# Minibinder variants against a bacterial CoA-binding protein

The target is a bacterial CoA-binding protein.

Target sequence: MPFANPPDSEIRSILSNPTTVAVIGCSDNLSRDSLKIAILLKSRGFRVIPVNPALKPGALMEALGERVYPDLASIPFPVEIVDVFRRPEFLPEIAEQAIAKGARILWGQLGVINLDAARRAQGAGLTVVMDRCPAIEYGRLF

Starting minibinder: NRRERRRLERALRELRREIRRMARLYRREYRNNPDGGDFGSSEDIDKLMELFRLQDEVFEELRELQ

In silico complex, binder last:
Amino acid sequence: MPFANPPDSEIRSILSNPTTVAVIGCSDNLSRDSLKIAILLKSRGFRVIPVNPALKPGALMEALGERVYPDLASIPFPVEIVDVFRRPEFLPEIAEQAIAKGARILWGQLGVINLDAARRAQGAGLTVVMDRCPAIEYGRLF
Amino acid sequence: NRRERRRLERALRELRREIRRMARLYRREYRNNPDGGDFGSSEDIDKLMELFRLQDEVFEELRELQ
Repeated sequence: MPFANPPDSEIRSILSNPTTVAVIGCSDNLSRDSLKIAILLKSRGFRVIPVNPALKPGALMEALGERVYPDLASIPFPVEIVDVFRRPEFLPEIAEQAIAKGARILWGQLGVINLDAARRAQGAGLTVVMDRCPAIEYGRLF
Repeated sequence: NRRERRRLERALRELRREIRRMARLYRREYRNNPDGGDFGSSEDIDKLMELFRLQDEVFEELRELQ
């Protein structure tokens, strides 16, 4: 069966109810889209947790007011949304990490599409969004 | 005051139109990215972020007039 994103009403609901979101692949460079989108989400009321194993663990990301974590598992509190800025071939392992973390939503950014990962996460009860960007959805749906 | 409220409401309508335009341009820039993920910055996303910031300022000013 072909994958379909949630209906617009559900995407709007996700973006209207700020919670804790982990951004996988979040850069510390203000010129990168991953940090810009993280900052947008923070401005909309989300608690945005940067996850990037290439950055120094515990470093403060001043724009987000949060410390960097090397992985989802090391975050010491619940995470509702896992937002992914990584190549599609990494999405299956990130989906397993999101399931293990107890996240409710797996969100792949523009171009982050992996059907096996989506089926696995959906089968575990997660809502899966792929190939969508919050900045575009805020403009489209609000 | 009524005149100020109308001015802010016009600004919101103009911002909404521009936000939707810039969101479409940003999507188009990305639509053929074969690798996905985070690949640099674009002027379209920069403009979109600034428009969201301005929209927030106008919303705050309208709230203060209530």

All structures and binding effects described here are computed rather than measured.

## p.Ile45Leu

Ile45, in the binder's second helix, rests against target Lys36 and Ile37. Computationally, the variant carrying p.Ile45Leu binds better than the starting design, and it becomes the parent for what follows. Leucine keeps those neighbors and also reaches target Asp33, probably because branching one carbon farther out fits this surface better.

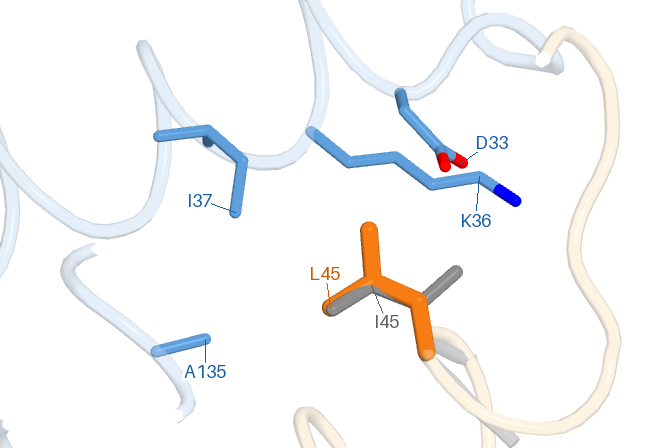
The p.Ile45Leu replacement beside target Asp33, Lys36, Ile37 and Ala135, with the old side chain gray, the new one orange and the target blue. The close-ups each come from a single predicted structure, whose polar contacts are dashed; the text counts only contacts that most of the models share.

## p.Arg20Ile, p.Arg27Pro and p.Ser41Ala

In the binder's first helix, Arg20 grazes target Gly139, Arg140 and Phe142, while Arg27 lies against target Ile136 and forms a salt bridge with Asp131. The binder's loop residue Ser41 hydrogen-bonds to the backbone of target Ser31.

Predicted affinity after these replacements is greatly reduced, so the parent stays. Pro27 touches target Leu110 and Ile136 but loses the salt bridge. Proline lacks the amide hydrogen a helix needs, making it the likeliest culprit, though it is not tested alone.

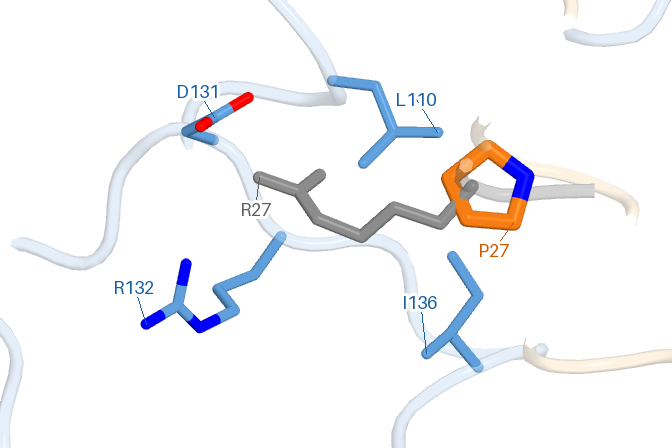
The p.Arg27Pro replacement with target Leu110, Asp131, Arg132 and Ile136.

## p.Ala23Tyr and p.Gly37Phe

Binder Ala23 sits against target Ile136, and Gly37, in the loop, skims target Phe85, Arg86, Leu110 and Val112. This pair is worth a look because it severely impairs predicted binding, and it is dropped. No reliable complex emerges, so there are no new contacts to read. Either aromatic ring may be too big for the space.

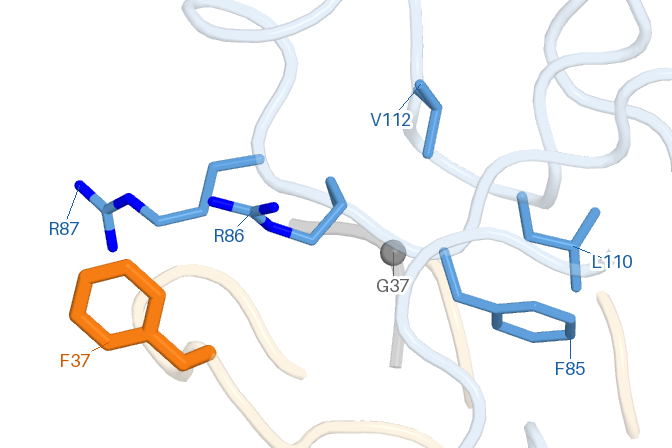
The p.Gly37Phe replacement, laid onto the parent's pose, with target Phe85, Arg86, Arg87, Leu110 and Val112.

## p.Phe39Tyr, p.Ser42Ala and p.Leu45Ala

Binder Phe39 and Ser42 brush target Asp33, while Leu45 covers target Asp33, Lys36 and Ile37. Together, these replacements are expected to weaken binding sharply, and none is kept. The binder's placement again becomes uncertain. Losing leucine's nonpolar bulk is a plausible cause, although the loop changes may contribute.

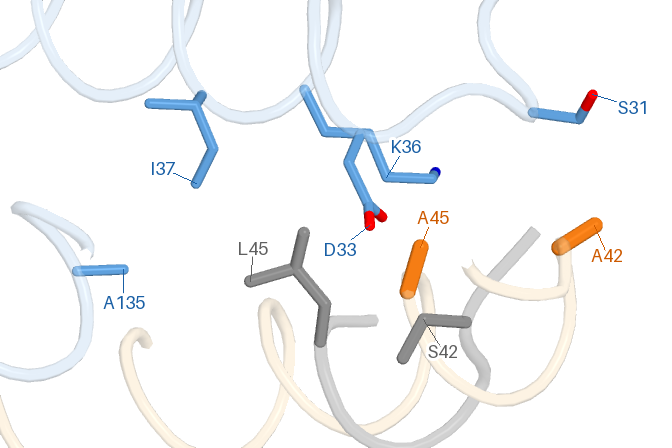
The p.Leu45Ala and p.Ser42Ala replacements with target Ser31, Asp33, Lys36, Ile37 and Ala135.

## p.Leu45Lys

Here only binder Leu45 changes, at its seat against target Asp33, Lys36 and Ile37. With p.Leu45Lys, the target is predicted to find the binder a much looser partner, so leucine stays. Lysine forms a salt bridge with target Asp33 but leaves Lys36 and Ile37, and binder Gly40 loses its backbone bond to Asp33. The charge pair apparently cannot repay the lost packing.

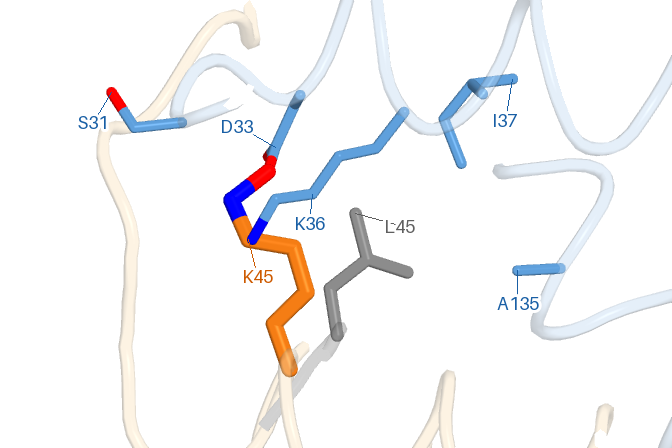
The p.Leu45Lys replacement with target Ser31, Asp33, Lys36, Ile37 and Ala135.

## p.Gly36Pro and p.Phe39Glu

In the binder's loop, Gly36 only skirts target Arg86, Pro88 and Val112, and Phe39 brushes target Asp33. When introduced together, these replacements improve predicted binding, giving a new parent.

Pro36 nestles against target Pro88 and Gly111, Glu39 hydrogen-bonds through its backbone to target Arg32, and binder Asp38 gains a backbone bond with target Phe85. Proline may stiffen the loop, and glutamate may suit the nearby target arginines, but their shares cannot be separated. The gain comes despite binder Arg27 losing its salt bridge to target Asp131.

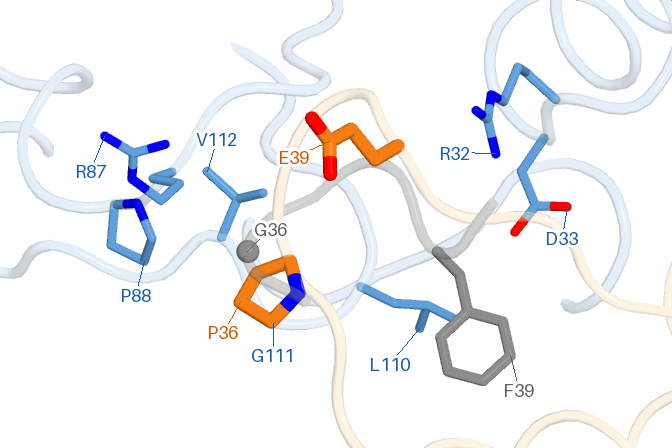
The p.Gly36Pro and p.Phe39Glu replacements with target Arg32, Asp33, Arg87, Pro88, Leu110, Gly111 and Val112.

## p.Glu39His, p.Ser41Tyr and p.Phe52Tyr

Binder Glu39 bonds to target Arg32, and Ser41 to target Ser31 and Asp33. In the binder's second helix, Phe52 lies against target Leu40, Ala135 and Tyr138. Computationally, this variant binds comparably to the parent, which is retained.

Tyr52 preserves the ring's packing and adds hydrogen bonds to the backbone of target Ala135 and Gly139. His39 shifts to target Asp33, while Tyr41 loses serine's bonds, so gains and losses may cancel.

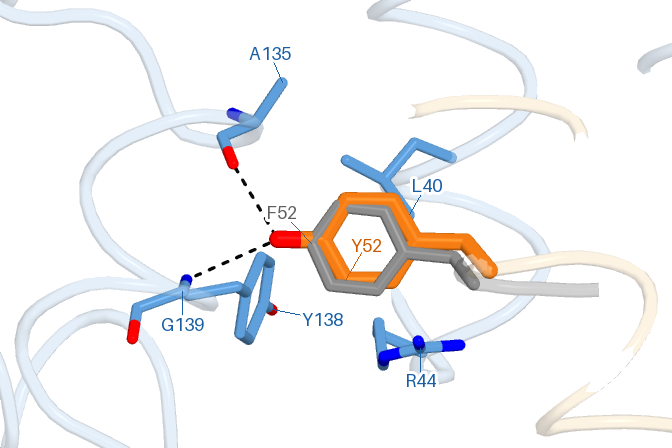
The p.Phe52Tyr replacement with target Leu40, Arg44, Ala135, Tyr138 and Gly139.

## p.Pro36Val and p.Phe52Tyr

Binder Pro36 meets target Pro88 and Gly111, and Phe52 occupies the patch around target Leu40. Predicted affinity after these replacements is reduced, and the parent stands. Val36 has the same neighbors as proline and Tyr52 repeats its hydrogen bonds, so the contacts do not explain the loss. Proline's restraint on the loop may be what is missing.

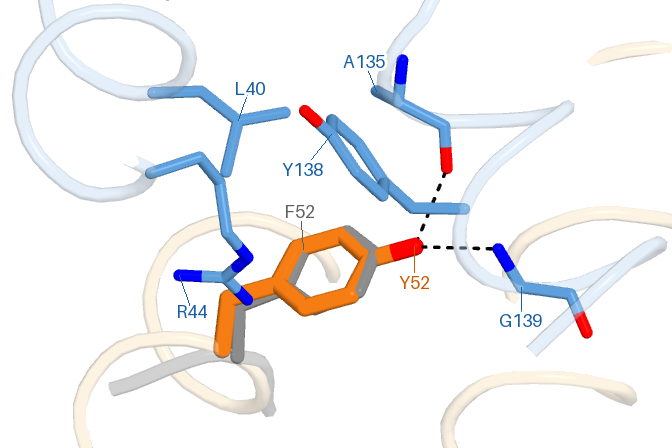
The p.Phe52Tyr replacement with target Leu40, Arg44, Ala135, Tyr138 and Gly139.

## p.Arg20Tyr, p.Ala23Val and p.Asp56Ser

Binder Arg20 grazes target Gly139 and Phe142, Ala23 touches target Ile136, and Asp56 forms a salt bridge with target Arg44. The combination is worth noting because it impairs predicted binding, and it is not kept. Neither Tyr20 nor Ser56 holds a lasting contact. Val23 still meets target Ile136, but binder Arg27 no longer does. Either the lost salt bridge or crowding by valine could be responsible.

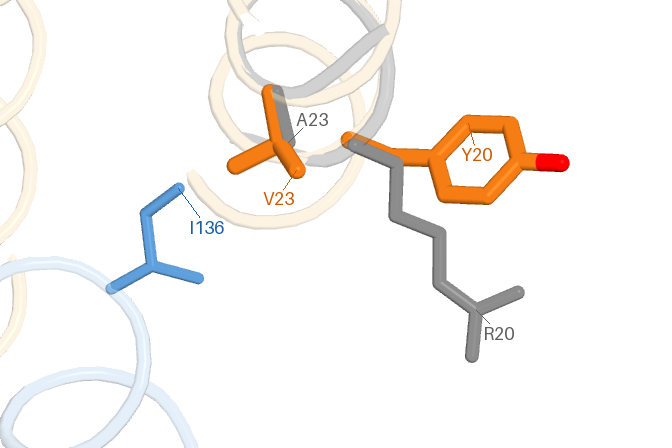
The p.Ala23Val and p.Arg20Tyr replacements with target Ile136, the old binder laid onto the new pose.

## p.Leu48Met, p.Met49Ser and p.Phe52Met

Along the binder's second helix, Leu48 contacts target Ala135, Met49 contacts target Lys36 and Leu40, and Phe52 spans target Leu40, Ala135 and Tyr138. These replacements are expected to weaken binding greatly, and they are discarded. Met48 moves to target Ile136, Ser49 hardly reaches Leu40, and Met52 lets go of Ala135. Together they probably leave this nonpolar surface poorly covered.

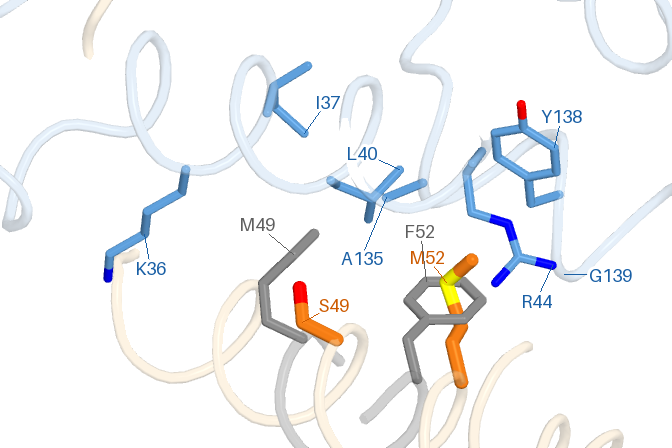
The p.Phe52Met and p.Met49Ser replacements with target Lys36, Ile37, Leu40, Arg44, Ala135, Tyr138 and Gly139.

## p.Leu48Trp and p.Phe52Leu

Binder Leu48 and Phe52, a helical turn apart, both touch target Ala135. With these replacements, the target is predicted to find a far looser partner, and the parent is unchanged. The variant has no dependable binding geometry. Tryptophan may overfill one site while leucine underfills the other.

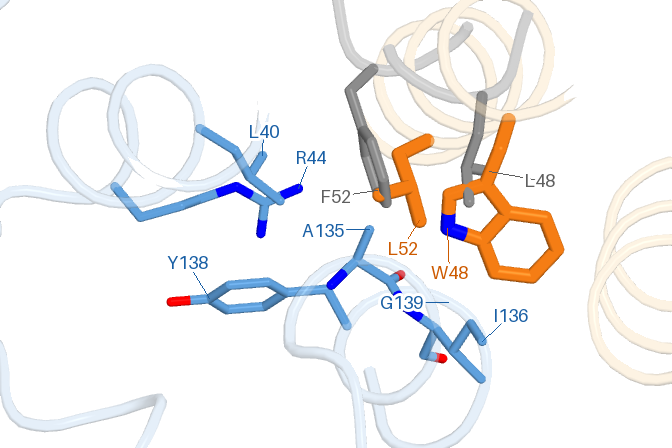
The p.Phe52Leu and p.Leu48Trp replacements with target Leu40, Arg44, Ala135, Ile136, Tyr138 and Gly139.

## p.Ser41Tyr, p.Phe52Tyr and p.Gln55Glu

Binder Ser41 bonds to target Ser31 and Asp33, Phe52 sits by target Leu40, and Gln55 just reaches target Arg44. When introduced together, these replacements impair predicted binding and are set aside.

Glu55 gains a salt bridge to target Arg44 and Tyr52 makes its usual bonds, but Tyr41 again loses serine's. Both tyrosines were tolerated alongside His39, so the cause is unclear. Glu55 might repel binder Asp56 next door.

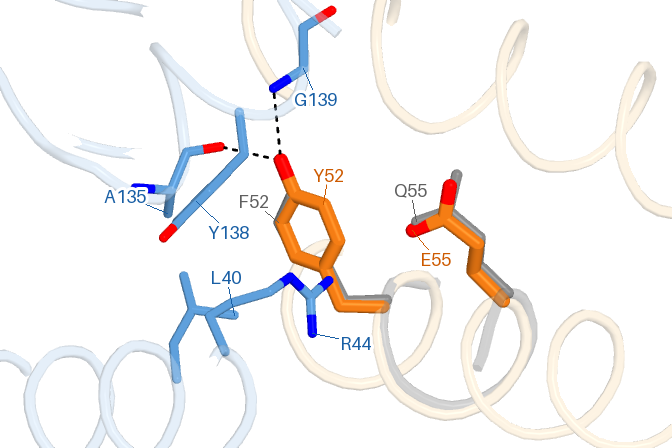
The p.Phe52Tyr and p.Gln55Glu replacements with target Leu40, Arg44, Ala135, Tyr138 and Gly139.

## p.Asp46Ala, p.Phe52Tyr and p.Leu54Gln

Binder Asp46 forms a salt bridge with target Lys36, Phe52 lies against target Leu40, Ala135 and Tyr138, and Leu54 has no persistent target contact. Computationally, this variant binds more favorably than the parent and takes its place.

Ala46 gives up the salt bridge, Gln54 stays clear of the target, and Tyr52 bonds to the backbone of target Ala135 and Gly139. Those bonds may help, but they also occur in weaker variants. Alanine's preference for helices could matter too, as could removing a presumably exposed leucine.

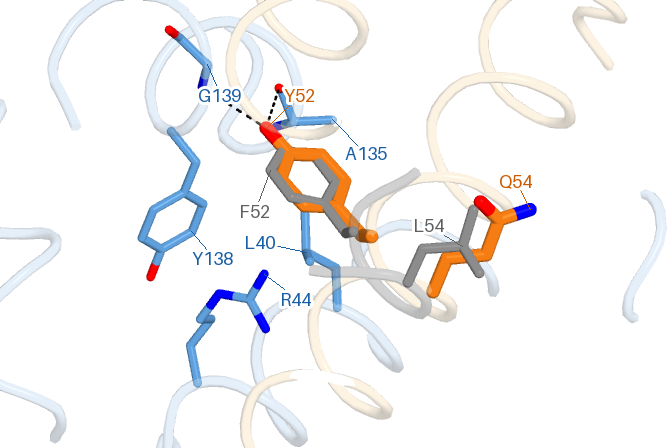
The p.Phe52Tyr and p.Leu54Gln replacements with target Leu40, Arg44, Ala135, Tyr138 and Gly139.

## p.Ser41Asn and p.Ser42Asn

Both binder serines hydrogen-bond through their backbones to target Asp33, and Ser41 also bonds to target Ser31. Predicted affinity after the double replacement is reduced, so the serines stay. The asparagines make only glancing contact, and binder Asp38 and Gly40 lose their backbone bonds to the target. The larger side chains seem to unseat the loop.

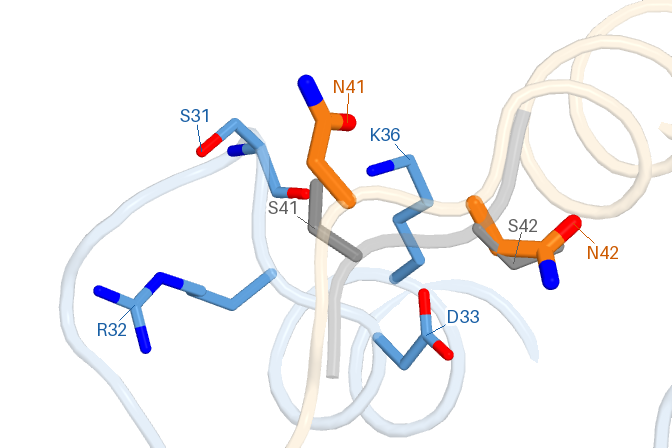
The p.Ser41Asn and p.Ser42Asn replacements with target Ser31, Arg32, Asp33 and Lys36.

## p.Arg16Thr, p.Asp38Gln and p.Tyr52Leu

Binder Arg16 bonds to the backbone of target Phe142, Asp38 sits against target Gly25 and bonds to Phe85, and Tyr52 anchors the second helix near target Ala135. This set deserves a look because it badly impairs predicted binding, and it goes no further.

Thr16 loses touch with the target, Gln38 shifts toward target Leu110, and Leu52 keeps tyrosine's neighbors without its hydrogen bonds. With separate anchors disturbed at once, no single replacement can be blamed.

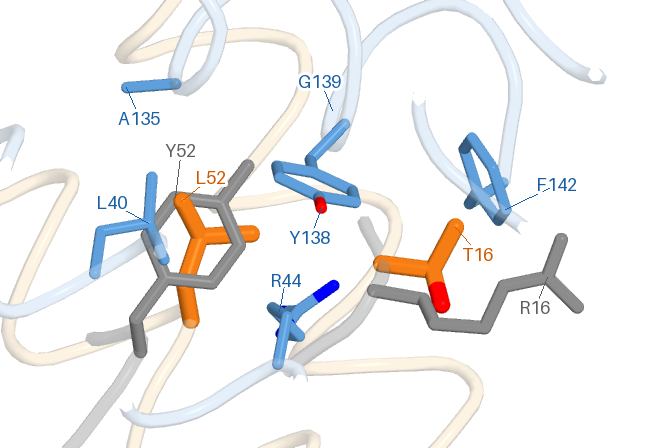
The p.Tyr52Leu and p.Arg16Thr replacements with target Leu40, Arg44, Ala135, Tyr138, Gly139 and Phe142.

## p.Arg16Lys and p.Arg20Lys

Both binder arginines hydrogen-bond to the backbone of Phe142, the last residue of the target chain. Replacing them with lysine is expected to leave binding about as it is, and the parent is kept. Lys16 only brushes target Phe142, while Lys20 bonds to the backbone of target Gly139. Long, positive side chains appear interchangeable here.

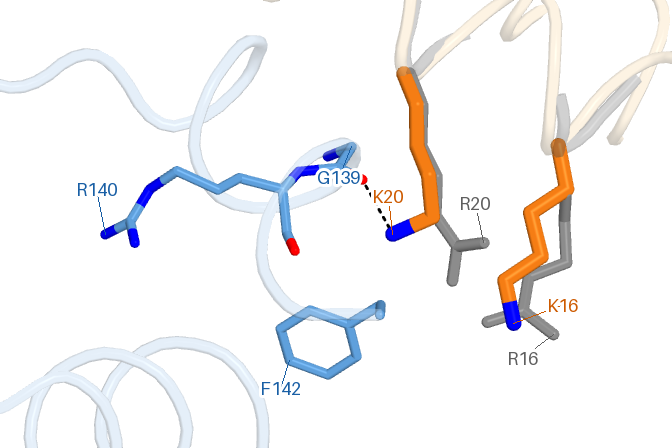
The p.Arg20Lys and p.Arg16Lys replacements with target Gly139, Arg140 and Phe142.

## p.Arg27Phe, p.Asp38Glu and p.Met49Asn

Binder Arg27 lies against target Ile136, close to the like-charged Arg132. Binder Asp38 meets target Gly25 and Phe85, and Met49 covers target Lys36 and Leu40. With these replacements, the target is predicted to find a much looser partner, and they are not adopted.

Phe27 keeps target Ile136 and removes the repulsion. Glu38 abandons aspartate's site for a salt bridge with target Arg86, and Asn49 bonds to the backbone of target Lys36 but uncovers Leu40. The new polar contacts probably cannot replace the close fit.

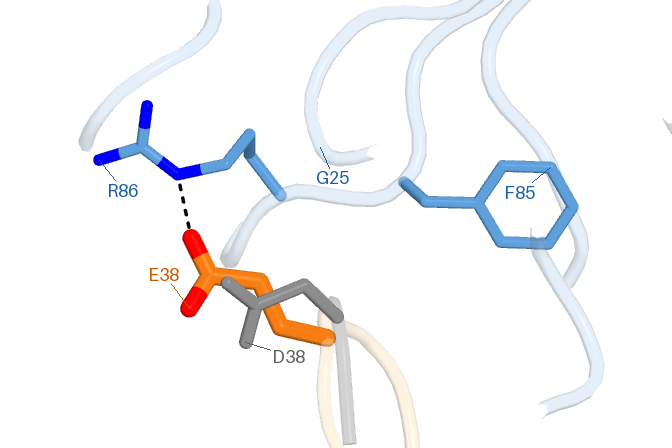
The p.Asp38Glu replacement with target Gly25, Phe85 and Arg86.

## What the target wants from a binder

The best design carries p.Gly36Pro, p.Phe39Glu, p.Ile45Leu, p.Asp46Ala, p.Phe52Tyr and p.Leu54Gln. It is predicted to bind far better than the start, with a confidently modelled interface.

Final sequence: NRRERRRLERALRELRREIRRMARLYRREYRNNPDPGDEGSSEDLAKLMELYRQQDEVFEELRELQ

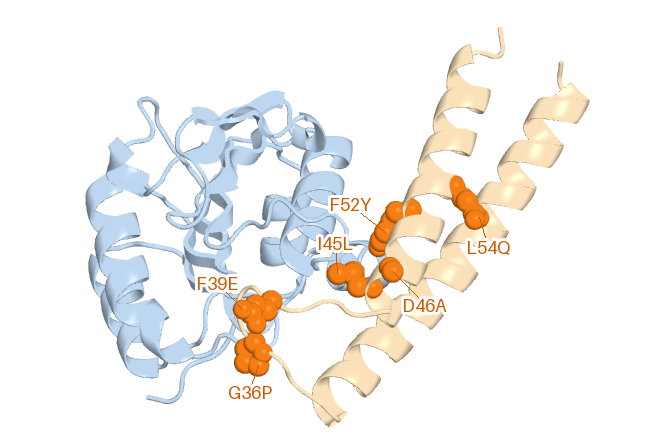
The final complex, with the target pale blue, the binder pale orange and the side chains that differ from the start as orange spheres.

On the binder's second helix, the predictions favor Leu45, Leu48 and Met49 as nonpolar cover for target Ile37, Ala135 and Leu40, with an aromatic ring at 52 and Asp56 facing target Arg44. In the loop, they favor Pro36 against target Pro88, a short Asp38 by target Phe85, and Glu39, Gly40, Ser41 and Ser42 bonded along target Ser31 to Asp33. On the first helix, they favor a small Ala23 beside target Ile136, and arginine or lysine at 16 and 20. Binder Tyr26 and Tyr30, never varied, cover target Leu110.

The predictions disfavor proline within the first helix, bulky rings at binder positions 23, 37 and 48, and trading close packing for a salt bridge. Only position 45 is tested alone, so the other preferences are inferred from combined replacements.